# A minibinder interface with a Thermotogales cyclic nucleotide-binding protein

The target, a cyclic nucleotide-binding protein from Thermotogales, has the sequence: METLEFEDGYKIIENGKQEPYVYIIKSGKVKVSLGTYEALLSEELPDVFGLEALIDEPYTETCIAVGNVKVIRCEKSEFKDIYVKTEVGKEALKSFMRRTAKALGWI

The starting design, a minibinder of 87 residues, has the sequence: SKEEVKKLKERVKEFIKENSSHPEELLKVLDEVDDEVIEKILNFSPKTQMLKLLQVVAFKLMKRTKDEEIVKEIAEEILDLFLKIKS

Predicted structure:
């Protein structure tokens, strides 16, 4: 796994692309879009994106850096190890599930 | 369609029964998910449908408690389920 930094406007993942990476936000903000749904993710409730990689499927969201962003980039086996070892990983997964429910019409 | 919604729910129910250590609460919450939400999920591939519906179920279950340790236990269970998803 790697810690990466991105500048404003960088497209970290793109809807329809298939890559083996899951991302956890360490600092900064990320704009997420799925169709007409948009959300702004941050390190305050640290979020994860790109979870479709866990099941070898294309991404369903496009995620773009807003300002300077630092992330942890993981493959699926590494993501499980990080999650069980850190409180940050657990909070990120919870936040991701909430966002998915919102995107599908929970609110 | 109503038939596709029913088939997806049954597929996810069987998955939960086969792979979860504590299926009762997940199954109960799955029955509470609105068909309108499940209809939106049908626009994805079969594997992604499993992922998305399990995320909705997990979130609904997490909302039923204020205990952070229980929420973390649900997150761990759901991650383990995600890693078992197959077409």
């Amino acid at each position: 796994m790697e810690t990466l930094e991105f500048e404003d406007g960088y497209k970290i993942i793109e809807n329809g692309k298939q890559e083996p990476y899951v991302y956890i936000i360490k600092s900064g903000k990320v704009k997420v879009s799925l169709g007409t749904y948009e959300a702004l993710l941050s390190e305050e409730l640290p979020d994860v994106f790109g979870l479709e990689a866990l099941i070898d499927e294309p991404y369903t969201e496009t995620c773009i850096a807003v300002g300077n962003v630092k992330v942890i980039r993981c493959e699926k086996s590494e993501f499980k190890d990080i999650y069980v070892k850190t409180e940050v990983g657990k909070e990120a997964l919870k936040s991701f599930m909430r966002r998915t429910a919102k995107a599908l019409g929970w609110i | 369609s109503k038939e596709e919604v029913k088939k997806l729910k049954e597929r996810v129910k069987e998955f939960i029964k086969e792979n979860s250590s504590h299926p009762e609460e997940l199954l109960k919450v799955l029955d509470e998910v609105d068909d309108e939400v499940i209809e939106k999920i049908l626009n994805f591939s079969p594997k992604t449908q499993m992922l998305k519906l399990l995320q909705v179920v997990a979130f609904k279950l997490m909302k039923r408690t204020k205990d952070e340790e229980i929420v973390k236990e649900i997150a761990e269970e759901i991650l383990d389920l995600f890693l078992k998803i197959k077409s």

The site is largely helical. Binder helix 4 lies across target E52, I55, F96, M97 and T100, while helix 5 meets target F79, Y83 and K90. Binder helix 3 rests against target L104, close to the C-terminal W106 and I107, and the binder loop that follows it reaches target E57 and T60.

All structures and binding effects described here are computed predictions, not measurements. Each mutant is built on and compared with the template, meaning the best design up to that point, and substitutions always refer to the binder.

## The borders of the site

The predicted effect of F44K on binding is detrimental. In the starting design, binder loop residue F44 lies against target T60, whereas lysine finds no lasting partner. Binder L83 also loses contact with target L54. A flexible, charged side chain is probably a poor replacement for a ring that covers this surface, and F44 stays.

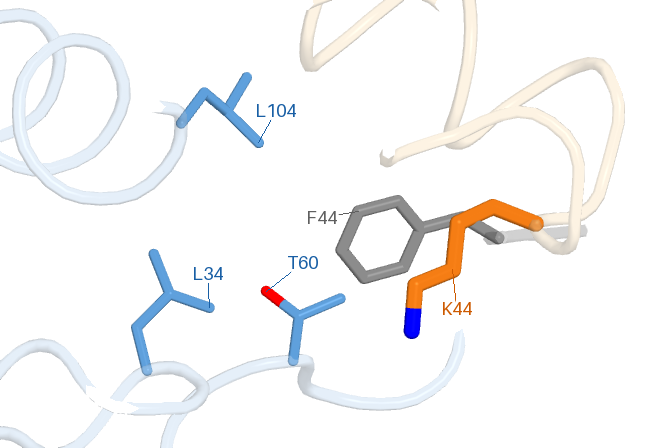
F44K, with the old side chain in gray, the new one in orange and target L34, T60 and L104 in blue. Only one of the repeated predictions is pictured each time, with dashes for its possible hydrogen bonds; a bond that most other predictions lack is treated as absent in the text.

As a variant of the template, S45N/F59V is predicted to be about equally effective and is not retained. Asparagine preserves the serine's hydrogen bond to target E57. In helix 4, valine keeps target M97 but exchanges R98 and W106 for A101. Binder V33 and D34 now meet target W106, which may compensate.

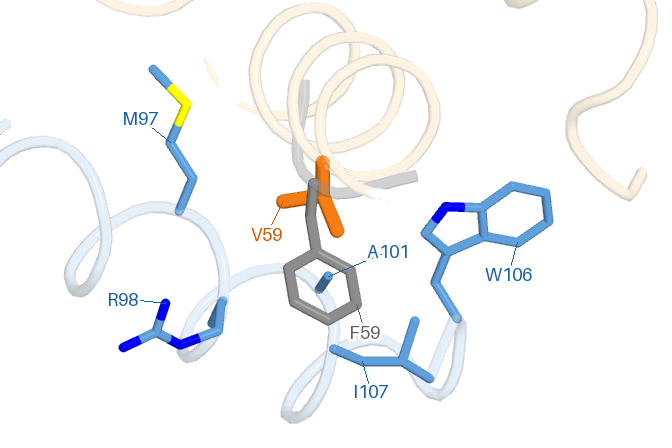
F59V beside target M97, R98, A101 and W106.

In the A75Q mutant, modelled recognition of the target is better. The helix 5 alanine only grazes target K90 and L93, while glutamine rests against K90 and forms a backbone hydrogen bond to target Y83. Its greater reach plausibly helps, although contacts also shift elsewhere: binder V33 gains target W106, for example, and binder K72 loses its salt bridge to target E87. A75Q enters the template.

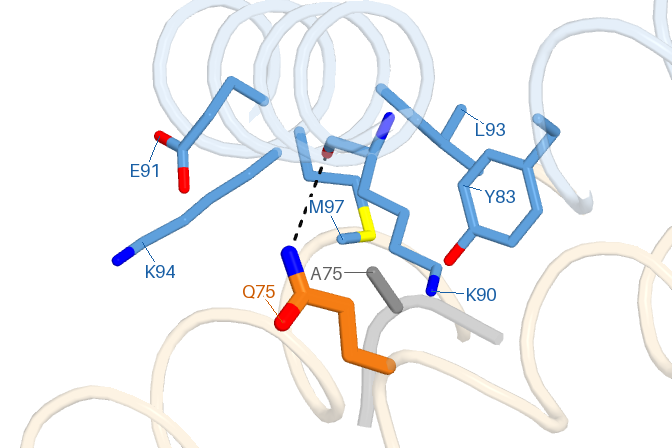
A75Q among target Y83, K90, L93 and neighboring residues.

The computed effect of V37I is neutral, so valine remains. This helix 3 position already touches target L104 and W106. Isoleucine adds target G105, but binder F82 loses target M97, and the extra methyl group brings no evident net benefit.

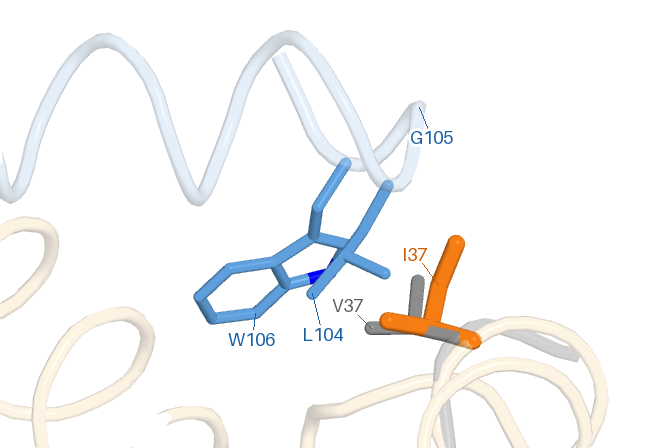
V37I beside target L104, G105 and W106.

## The helical center

Relative to the template, Q55A is a stronger predicted binder and is carried forward. The helix 4 glutamine contacts target F96, M97 and T100 and hydrogen bonds to T100; alanine keeps only the packing against M97 and T100. Binder V56 gains target T100, while binder K52 loses its salt bridge to target E52. One interpretation is that a bulky amide fits poorly on this mostly nonpolar patch, where its hydrogen bond does not repay the cost of shedding water.

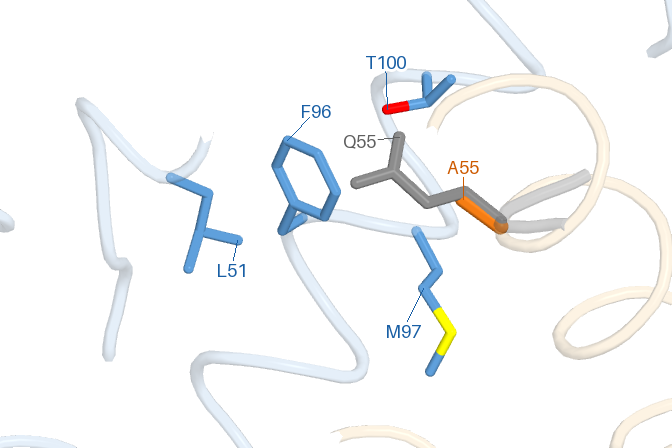
Q55A facing target L51, F96, M97 and T100.

With L51Y, predicted recognition of the target is poorer, and leucine is kept. Both side chains reach from helix 4 to target E52, I55 and F96, so the contacts do not explain the difference.

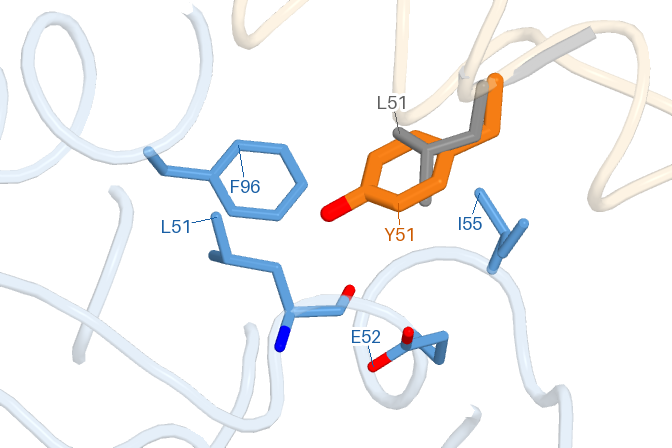
Binder L51Y facing target L51, E52, I55 and F96.

L79A has a neutral effect on computed binding and is not adopted. The helix 5 leucine sits against target F79, K80 and Y83, whereas alanine makes only glancing contact in that area. This packing apparently contributes less than its extent would suggest.

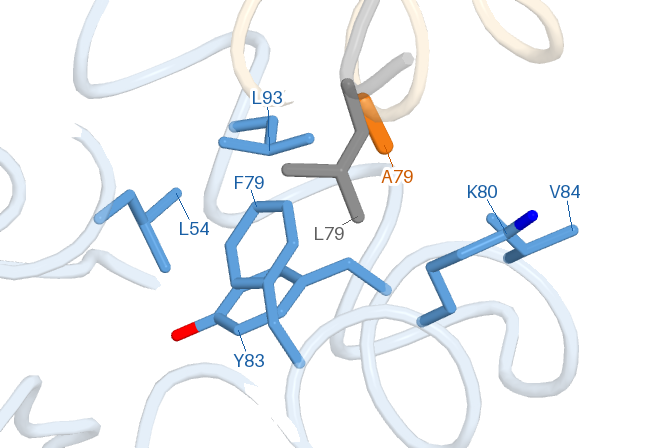
L79A near target F79, K80, Y83, V84 and L93.

## The target's C-terminal end and its surroundings

D34P/V56I/F59Y is modelled as a stronger binder and becomes the template. In the binder loop, proline settles against target W106, which aspartate scarcely reached. I56 adds target L104 to the valine's contacts with T100, A101 and W106, and Y59 retains the phenylalanine's partners, target K94, M97, R98 and I107. Meanwhile, binder V37 loses target L104 and binder M62 loses target M97. Better nonpolar coverage of the target's C-terminal end is a reasonable explanation, but no single substitution can be credited.

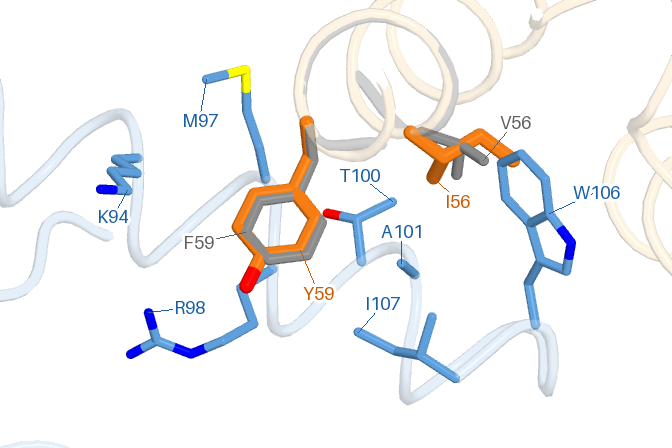
F59Y and V56I along target K94, M97, R98, T100, A101, W106 and I107.

In the V37L/S45H/K60V mutant, recognition is predicted to be intact but no better. Leucine reaches target L104 as well as W106, histidine keeps the hydrogen bond to target E57 while adding P58, and valine meets target W106 as lysine did. The added contacts give no apparent advantage, and the template is unchanged.

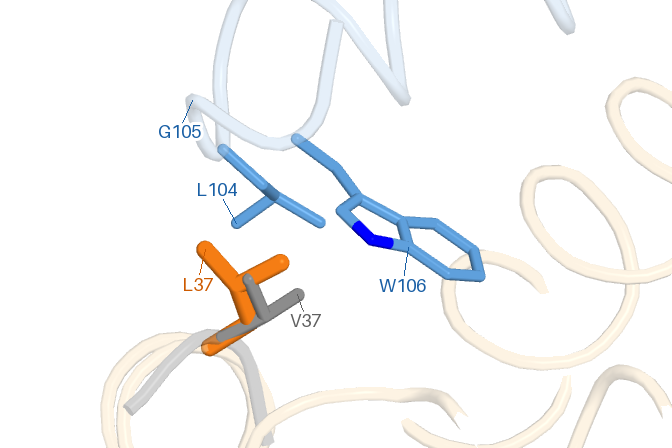
V37L next to target L104, G105 and W106.

The combined effect of V33G/K60Y/Q75Y on modelled binding is unfavorable, and the set is dropped. Binder Y60 adds target I107, and Y75 adds target K94 along with hydrogen bonds to the backbone of target K90 and E91. Glycine at binder position 33, however, nearly abandons target W106. That loss, or greater loop flexibility, may outweigh the gains, although either tyrosine could also carry a cost.

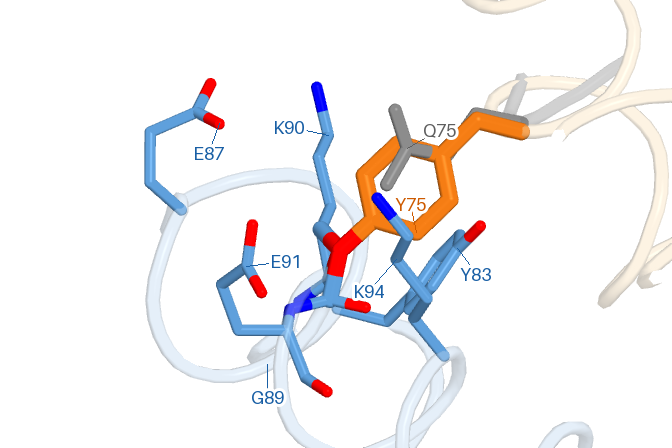
Q75Y among target Y83, K90, E91 and K94.

As a variant of the template, F44W is expected to bind about equally well, so phenylalanine stays. Tryptophan keeps the current contacts with target L34 and T60 and extends to L104. Taken with F44K, this suggests that the position benefits from a ring but gains little from a larger one.

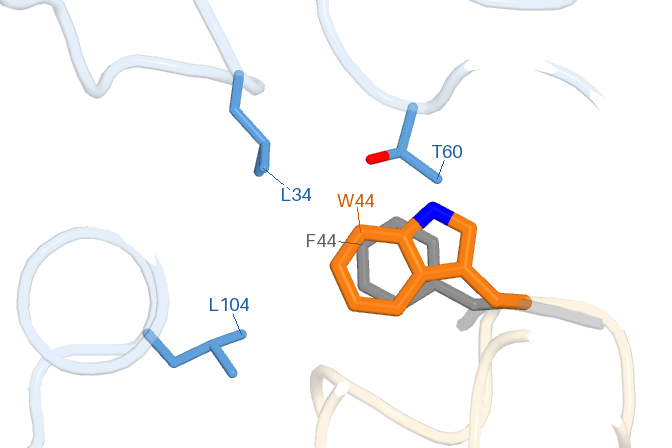
F44W beside target L34, T60 and L104.

In the E32T/V37R/Y59F mutant, computed recognition is far poorer, and none of the substitutions is kept. Threonine gives up a marginal contact with target W106, and F59 has the same partners as tyrosine. Arginine still touches W106 and hydrogen bonds to the backbone of target G105, but binder K40 loses its bond to the backbone of target L104. A charge in the valine's nonpolar setting may be costly, though its effect is not isolated.

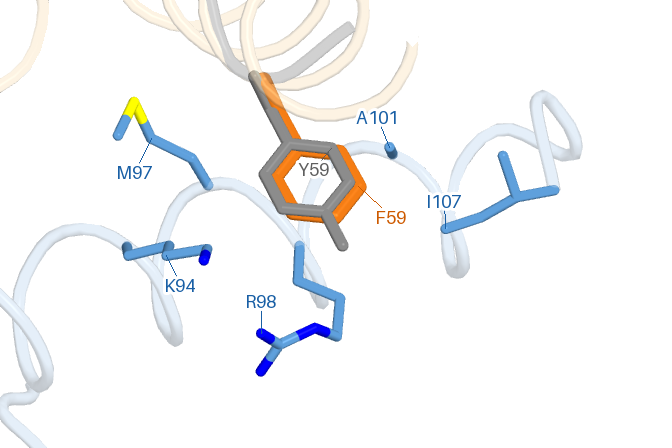
Y59F against target K94, M97, R98 and I107.

The effect of V33N on predicted binding is detrimental, leaving valine in place. Asparagine still contacts target W106, so the likely difference is chemical: a polar amide suits the indole surface less well than a branched hydrocarbon does. This reading also fits the earlier mutant containing V33G.

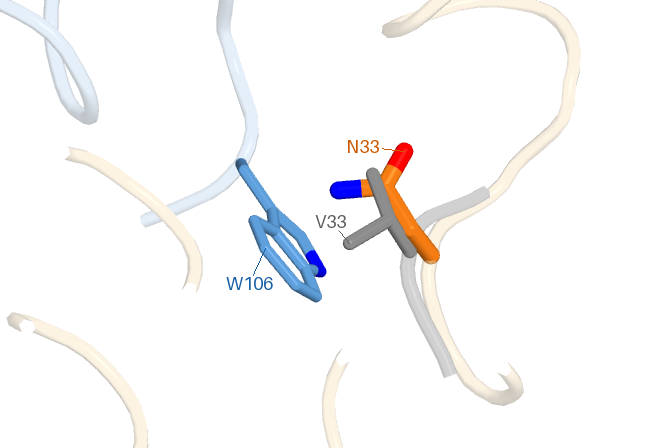
V33N next to target W106.

Compared with the template, V37A/A55G/M62Q is a far weaker binder in the predictions and is discarded. Binder position 37 trades target W106 for L104, G55 all but loses target M97, and position 62 remains marginal near target K94 and M97. Binder F82 also parts from M97. Thinner packing at two patches, together with glycine's tendency to destabilize helices, could account for the large decline.

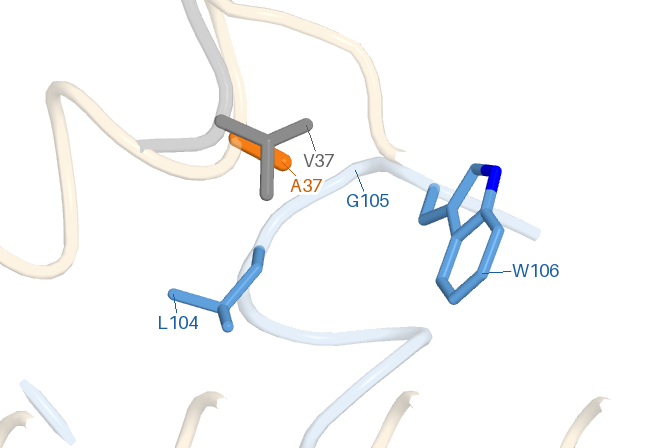
V37A near target L104, G105 and W106.

## Binder helix 4 and its neighbors

With K60F/K86G, modelled recognition is essentially unchanged, and the template stands. Phenylalanine adds target I107 to the contact with W106. Near the binder's C-terminus, glycine brushes target I55 and D56 where lysine had no stable partner. Binder K47 loses both its packing and its hydrogen bond with target I55, possibly cancelling any gain.

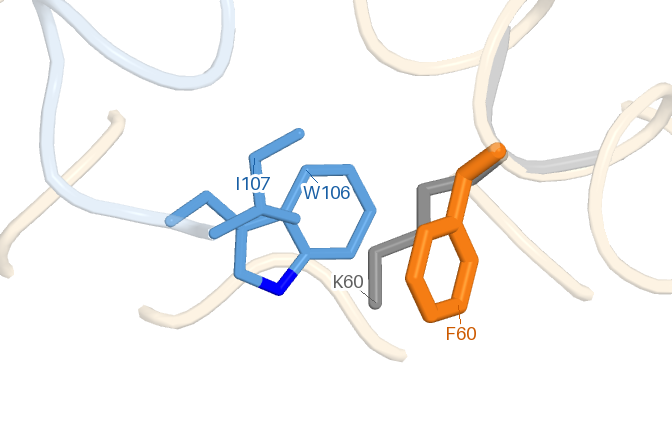
K60F beside target W106 and I107.

The computed effect of I56S is neutral, and isoleucine is retained. Serine keeps target A101 and W106 but releases T100 and L104, while binder V37 picks up L104. A large hydrophobic side chain thus seems dispensable at position 56, perhaps because a neighbor can cover part of the same surface.

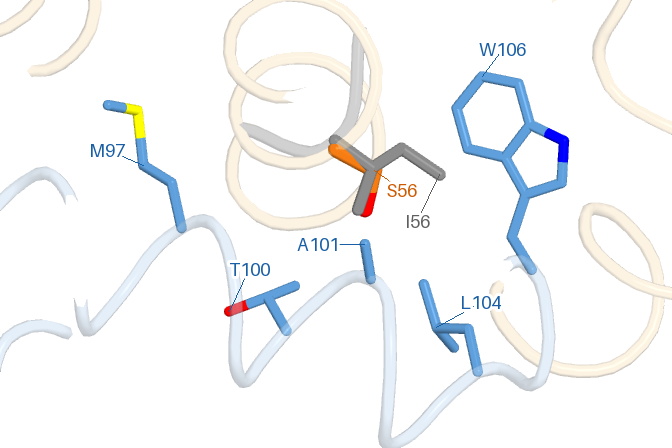
I56S among target T100, A101, L104 and W106.

L51Y/A58I is predicted to be about as effective a binder as the template and is not carried forward. Tyrosine keeps target E52 and I55, adds target F96 and L51, and hydrogen bonds to the backbone of the latter. Isoleucine turns a marginal contact with target M97 into packing. A58I may offset the penalty seen earlier for L51Y, but the template has also changed since then.

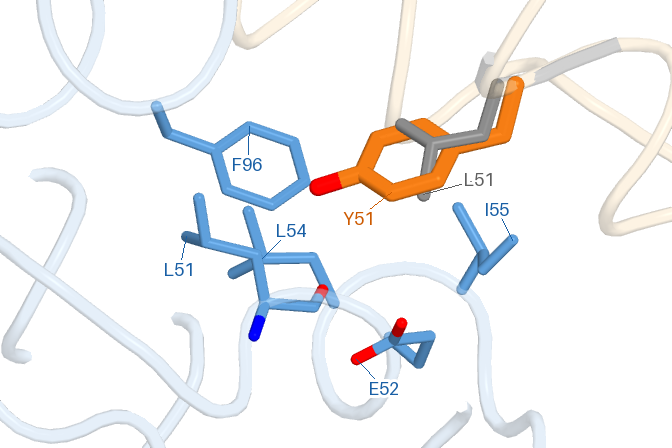
Binder L51Y near target L51, E52, L54, I55 and F96.

In the K40Y/K60M mutant, predicted recognition is better, and both substitutions join the template. Tyrosine in helix 3 stays against target L104 without the lysine's hydrogen bond to its backbone. Methionine spans target W106 and I107, where lysine met only W106. Binder K52 regains its salt bridge to target E52 and touches L104, while binder Y59 loses target I107. Removing two charges from a hydrophobic surface is a plausible cause, though the two contributions cannot be separated.

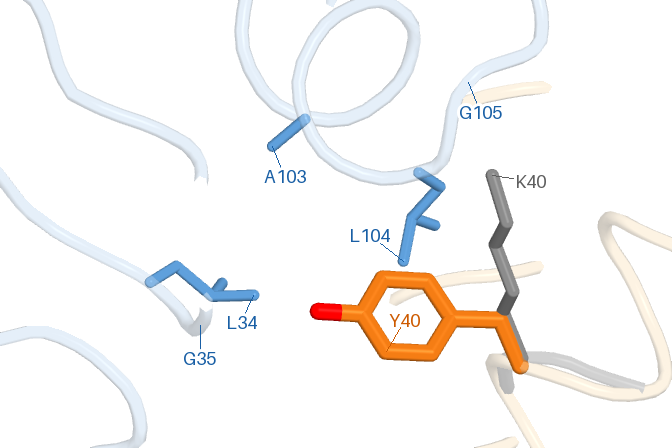
K40Y beside target L34, G35, A103, L104 and G105.

## The interface as a whole

The best design overall, D34P/K40Y/Q55A/V56I/F59Y/K60M/A75Q, has a confidently modelled interface and is predicted to bind far better than the starting design. Its sequence is: SKEEVKKLKERVKEFIKENSSHPEELLKVLDEVPDEVIEYILNFSPKTQMLKLLAIVAYMLMKRTKDEEIVKEIQEEILDLFLKIKS

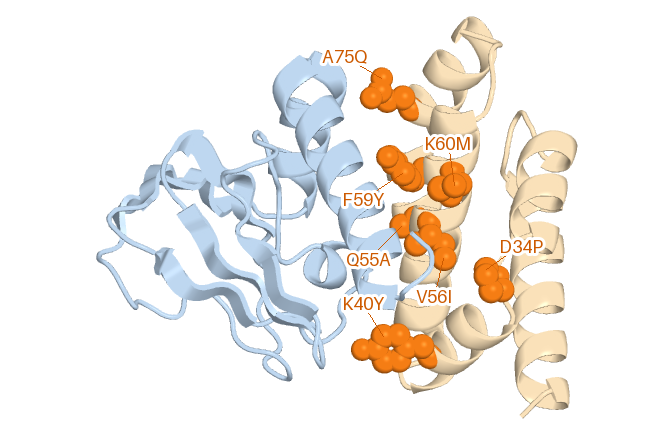
The final complex, with the target in pale blue, the binder in pale orange and side chains that differ from the start as orange spheres.

The predictions favor a largely nonpolar surface around target L104, W106 and I107. On the binder, this means valine at 33 and an aliphatic residue at 37, supported by P34, Y40 and M60, whose benefits appear only in combinations. Against target M97, they favor alanine over glutamine at binder position 55, with Y59 alongside, although the tyrosine's own contribution is unresolved. At the borders, they favor an aromatic residue at 44 over target T60 and glutamine at 75 beside target Y83 and K90. Binder positions 56 and 79 tolerate much smaller side chains.

The predictions argue against lysine at 44, asparagine at 33 and tyrosine at 51 on its own. Less directly, since these occur only in combinations, they also discourage glycine at 33 or 55 and arginine or alanine at 37. Across this site, matching the size and polarity of a side chain to its surroundings appears to serve predicted binding better than adding contacts or hydrogen bonds.